# Nanobody variants against thiol-disulfide oxidoreductase DCC

The target was the bacterial thiol-disulfide oxidoreductase DCC: MITVWYDAQCGLCSREINHYRRIAPAGIFHWRDVMASETELQQHGITVAQGLLALHARDDAGTIHQGVDAFILIWRQLKRWRLLAVLIALPGIRQAAGLAYRFFANWRFQKLTHCQVAAQQEKCD

The starting nanobody, numbered sequentially rather than by an antibody scheme: QLQLVESGGGLVQAGGSMRLSCAASRNITDLVTGWHRQAPGKQRELVAKIFYRLLLYADSVKGRFTISRDNTKNTVYLQMNSLKVEDTAVYYCAAIEDAYDLEYWGQGTQVTVSS

All structures and outcomes here were computed predictions, not laboratory measurements.

## Step 1: Tyr52Phe and Ile96Leu

The binder with Tyr52Phe and Ile96Leu was a far weaker predicted hit than its parent, the starting design. Binder Tyr52 had rested on target Met35, and Ile96 on target Thr113. Losing a hydroxyl and moving a branch point are modest changes, yet the variant had no reliable pose, leaving the cause unclear.

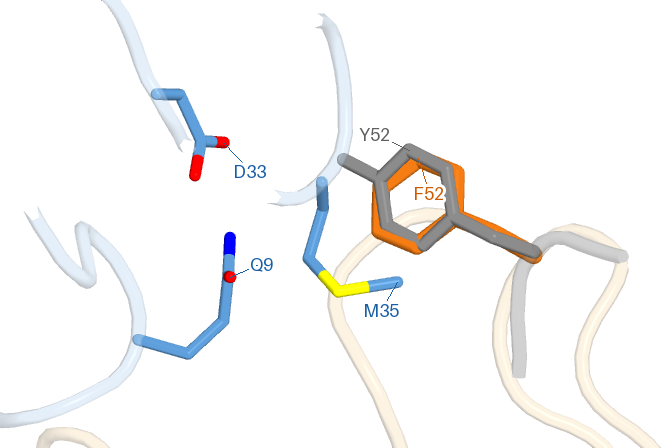
Tyr52Phe near target Gln9, Asp33 and Met35, with the old side chain gray, the new one orange and target residues blue. In every panel, a dashed line is a polar contact in that particular model; the discussion ignores those that don't recur across predictions.

## Step 2: Leu56Glu and Ile96Thr

The predicted outcome for Leu56Glu with Ile96Thr was a gain over the parent. Both positions kept their partners, 56 in CDR2 against target Gln120 and 96 in CDR3 against target Thr113. Polar side chains may have suited these polar neighbors better, though neither swap was tested alone. This variant became the parent, the best design so far and the base for further swaps.

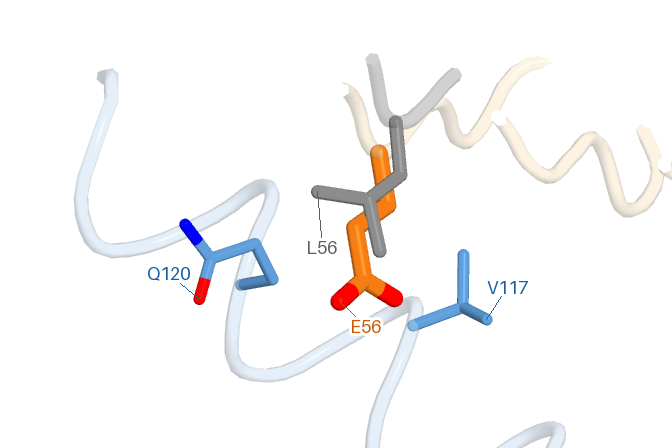
Leu56Glu beside target Val117 and Gln120.

## Step 3: Lys49Tyr and Phe51Asn

Lys49Tyr and Phe51Asn greatly weakened predicted binding. In the parent, Lys49 lay against target Thr113 and Val117, while Phe51 met target Gln9, Met35 and His114. The variant could not be placed with confidence. Asparagine may have left the ring's space unfilled, or tyrosine may have fitted poorly where flexible lysine had been.

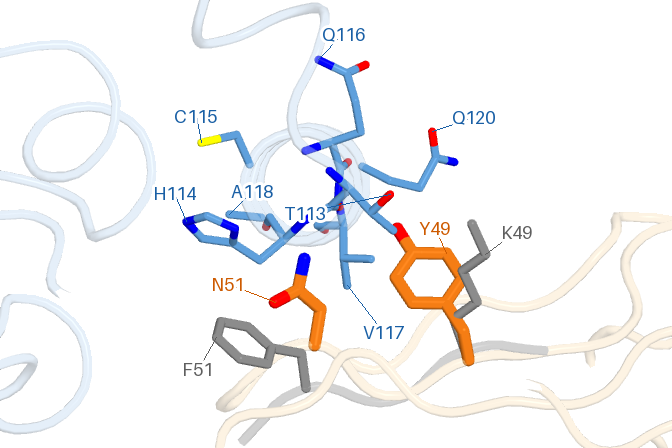
Phe51Asn and Lys49Tyr laid onto the parent's pose, near target Thr113, His114 and Val117.

## Step 4: Arg53Asn and Ala99Arg

Placed in the parent, Arg53Asn and Ala99Arg seemed favorable to predicted binding. Position 53 traded a salt bridge with target Glu38 for a hydrogen bond. Position 99 kept its backbone-to-backbone hydrogen bond with target Gln9, and binder Asp98 gained a hydrogen bond to target Thr113. These contacts did not reveal which swap helped. Both were carried forward.

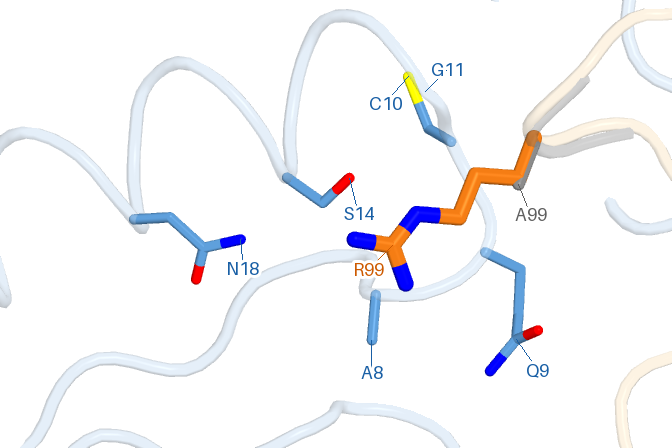
Ala99Arg near target Ala8, Gln9, Ser14 and Asn18.

## Step 5: Val32Thr and Asp98Leu

With Val32Thr and Asp98Leu, the binder was a much weaker predicted hit than the parent. Val32 in CDR1 had touched target Thr113 and His114, and binder Asp98 had hydrogen-bonded to the backbones and side chains of both. A leucine side chain cannot make those bonds, a plausible reason why no dependable pose emerged, although Thr32 may have contributed.

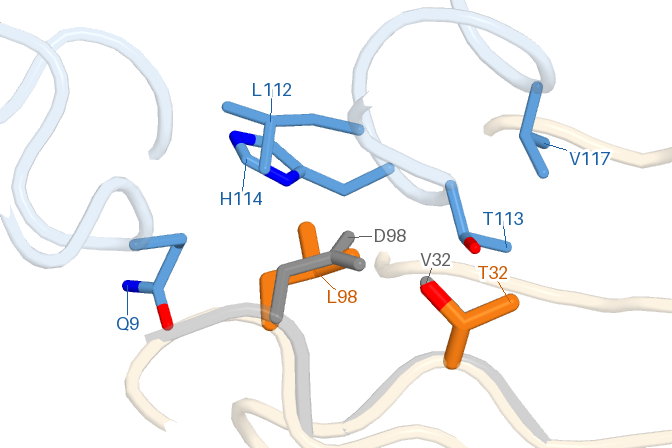
Asp98Leu and Val32Thr overlaid on the parent's pose, near target Leu112, Thr113 and His114.

## Step 6: Leu54Gly and Arg99Tyr

Against the parent, the computed outcome for Leu54Gly with Arg99Tyr was a large loss. Leu54 had nestled among target Met35, Ala118 and Gln121, and glycine offers no side chain for that space. Binder Arg99 had bonded through its backbone, which tyrosine could in principle also do, but without a trustworthy pose neither swap could be cleared.

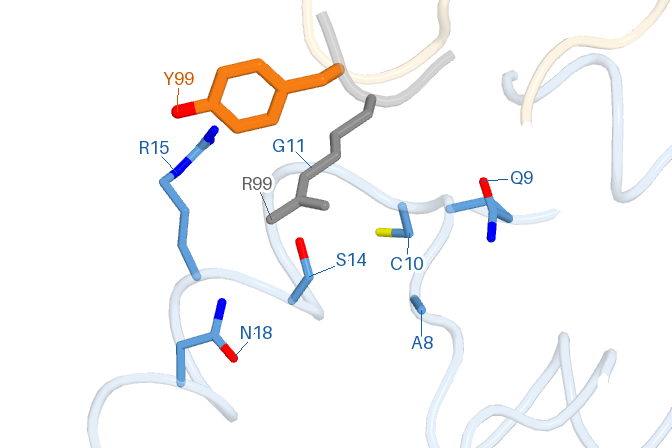
Arg99Tyr laid onto the parent's pose, near target Gln9, Ser14 and Arg15.

## Step 7: Leu54His and Leu55Val

Leu54His and Leu55Val sharply weakened modelled binding, and the complex became uncertain. Histidine put a polar ring where leucine had met target Met35 and Ala118. Binder Leu55 had used its backbone to bond to target Gln121, and a beta-branched valine might have disturbed that geometry.

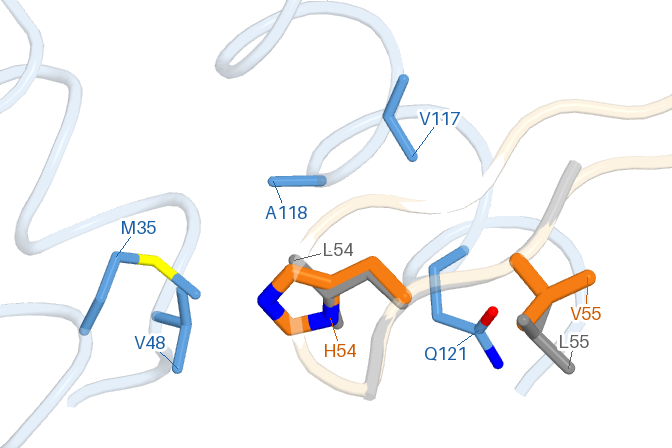
Leu54His and Leu55Val superimposed on the parent's pose, near target Met35, Ala118 and Gln121.

## Step 8: Leu54Ile and Asp98Phe

Leu54Ile and Asp98Phe appeared highly unfavorable to predicted binding, yielding no credible pose. Phenylalanine lacks the carboxylate that had held target Thr113 and His114. Isoleucine preserved the hydrophobic character of binder position 54, but whether its shape was tolerated could not be judged from this pair.

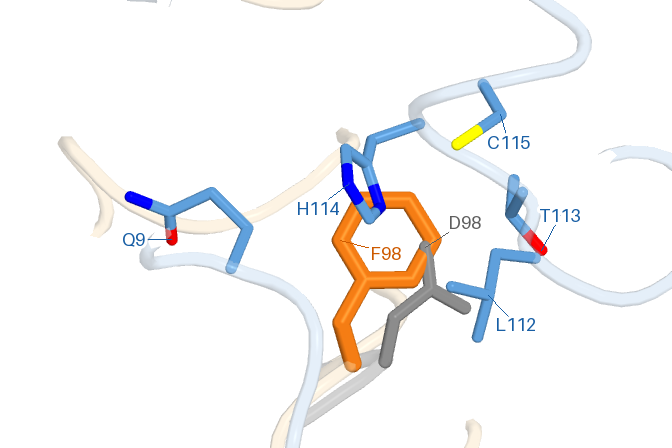
Asp98Phe laid onto the parent's pose, near target Leu112, Thr113 and His114.

## Step 9: Glu56Leu and Thr96His

The binder with Glu56Leu and Thr96His was a far weaker predicted hit than the parent. The restored Leu56 touched target Val117 as well as Gln120, and His96 still met target Thr113, so the contacts did not explain the drop. Together with step 2, this suggested a preference for glutamate at 56, a small polar residue at 96, or both.

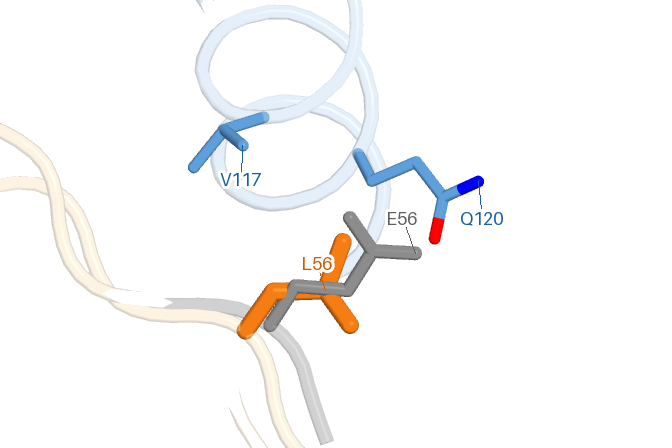
Glu56Leu beside target Val117 and Gln120.

## Step 10: Tyr52Trp and Arg99His

For Tyr52Trp with Arg99His, the predicted outcome was a heavy loss relative to the parent. Tyr52 had leaned on target Met35, and the backbone of Arg99 had paired with that of target Gln9. Either new ring may have been hard to accommodate, but the variant's placement was too uncertain to tell.

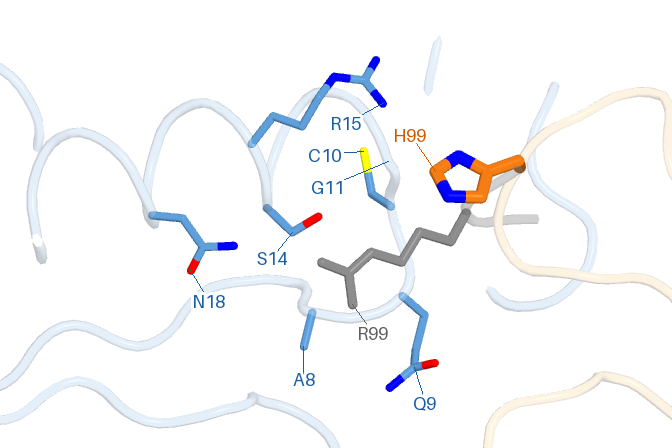
Arg99His overlaid on the parent's pose, near target Gln9, Ser14 and Arg15.

## Step 11: Asp98Ser and Arg99Tyr

Asp98Ser and Arg99Tyr greatly weakened computed binding, leaving no reliable pose. Serine can form hydrogen bonds, but it is shorter than aspartate and uncharged, so it may have failed to engage target Thr113 and His114. Tyrosine at 99, the position facing target Gln9, had now appeared in two losing pairs.

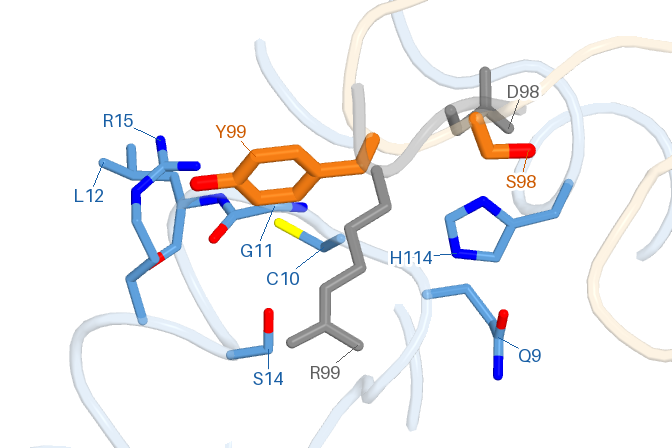
Asp98Ser and Arg99Tyr laid onto the parent's pose, near target Gln9, Ser14 and His114.

## Step 12: Asn53Asp and Asp98Gly

In the parent, Asn53Asp and Asp98Gly seemed strongly unfavorable to predicted binding. Asn53 had hydrogen-bonded to target Glu38, which an aspartate would probably repel. Glycine at 98 removed the side chain that had reached target Leu112, Thr113 and His114. No convincing complex was available to check either explanation.

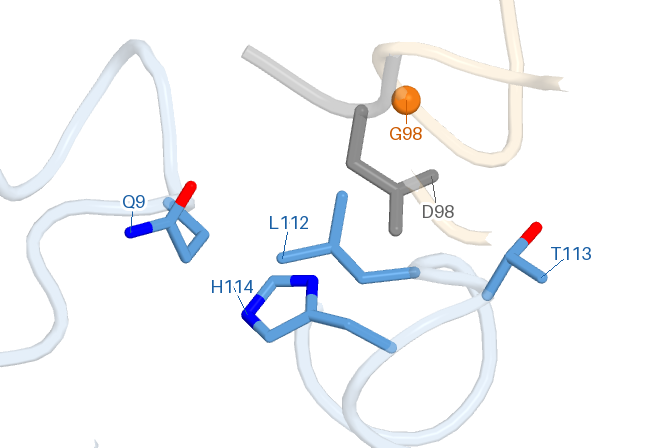
Asp98Gly superimposed on the parent's pose, near target Leu112, Thr113 and His114.

## Step 13: Phe51Trp and Leu54Tyr

The binder carrying Phe51Trp and Leu54Tyr was a much weaker predicted hit than the parent. Trp51 kept the old partners, hydrogen-bonded to target Gln9 and reached target Leu52, Val117 and Ala118. Tyr54 left target Met35, reached target Val48 and Val117, and bonded to target Glu38. Binder Tyr52 also gained a bond to target Gln9.

However, the hydrogen bonds from binder Asn53 to target Glu38 and from binder Asp98 to the target Thr113 side chain disappeared. The larger rings may have strained the fit despite their added contacts.

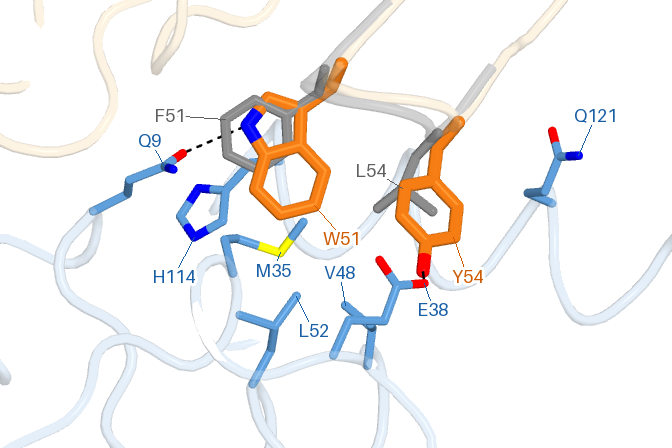
Phe51Trp and Leu54Tyr among target Gln9, Met35, Glu38 and His114.

## Step 14: Asp30Asn and Asn53Arg

The predicted outcome for Asp30Asn with Asn53Arg was a large gain over the parent. Position 30 lost its charge and stayed against target Gln9. Arg53 restored the salt bridge with target Glu38, while binder Asp98 lost its bond to the target Thr113 side chain. The salt bridge plausibly helped, which would mean step 4 had gained despite losing it, but Asn30 could also have been responsible. This variant became the parent.

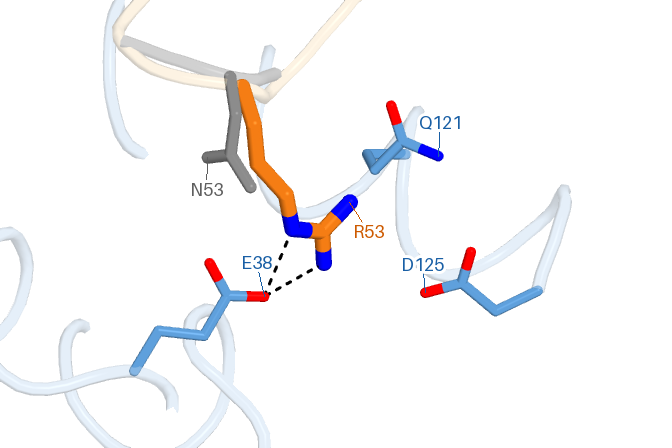
Asn53Arg near target Glu38, Gln121 and Asp125.

## Step 15: Asn30Arg and Val32Glu

Asn30Arg and Val32Glu severely weakened predicted binding, and no pose could be trusted. Arginine brought length and charge to the position beside target Gln9. Glutamate may have buried a charge where compact valine had met target Thr113 and His114.

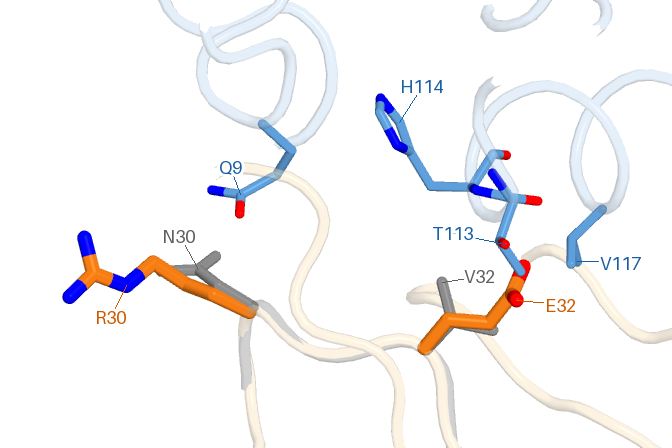
Asn30Arg and Val32Glu laid onto the parent's pose, near target Gln9, Thr113 and His114.

## Step 16: Val32Thr and Phe51Met

Val32Thr and Phe51Met appeared very unfavorable to modelled binding. Both original residues had touched target His114, with Val32 also meeting target Thr113 and Phe51 meeting target Met35. The variant's pose was unreliable. Added polarity at 32 or the missing ring at 51 may have loosened this shared patch.

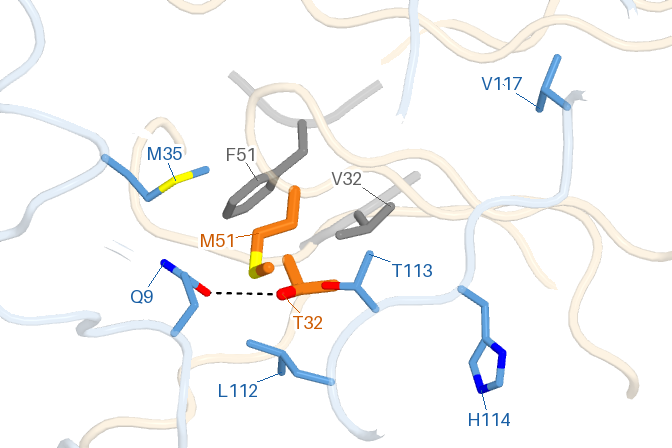
Phe51Met and Val32Thr near target Met35, Thr113 and His114.

## The resulting design

The best design came from step 14 and differed from the start by Asp30Asn, Leu56Glu, Ile96Thr and Ala99Arg. It was predicted to bind far better than the start, with a confidently modelled interface.

Its sequence: QLQLVESGGGLVQAGGSMRLSCAASRNITNLVTGWHRQAPGKQRELVAKIFYRLLEYADSVKGRFTISRDNTKNTVYLQMNSLKVEDTAVYYCAATEDRYDLEYWGQGTQVTVSS

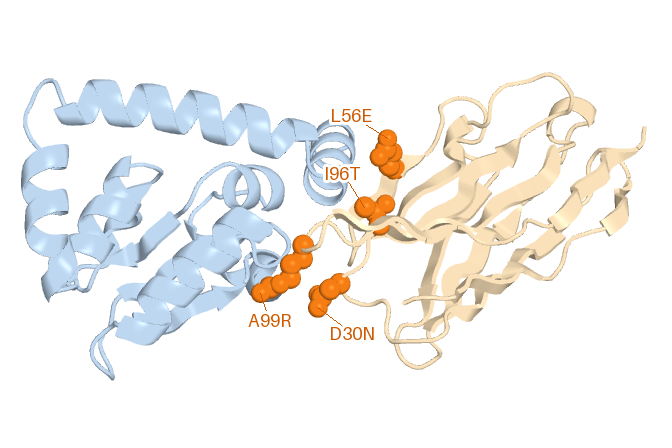
The whole final complex, with the target pale blue, the binder pale orange and side chains that differ from the start as orange spheres.

## What this target wants from a binder

The predictions favored a hydrophobic center of binder Val32, Phe51, Tyr52 and Leu54 across target Met35, Thr113, His114 and Ala118, with binder Lys49 against target Val117. Beside it, they favored Asp98 hydrogen-bonding to target Thr113 and His114. Every pair that altered one of these binder positions lost heavily.

Around that center, they favored Arg53 opposite target Glu38, neutral Asn30 and Arg99 at target Gln9, Glu56 by target Gln120, and small, polar Thr96 on target Thr113. In the final model, Arg99 also bonded to the backbone of target Ala8.

Because swaps came in pairs, single-position preferences remained inferences. Within that limit, the predictions argued against removing the carboxylate at 98, reshaping 51, 52 or 54, adding polarity at 32, placing an acid at 53, or putting rings at 49, 96 or 99.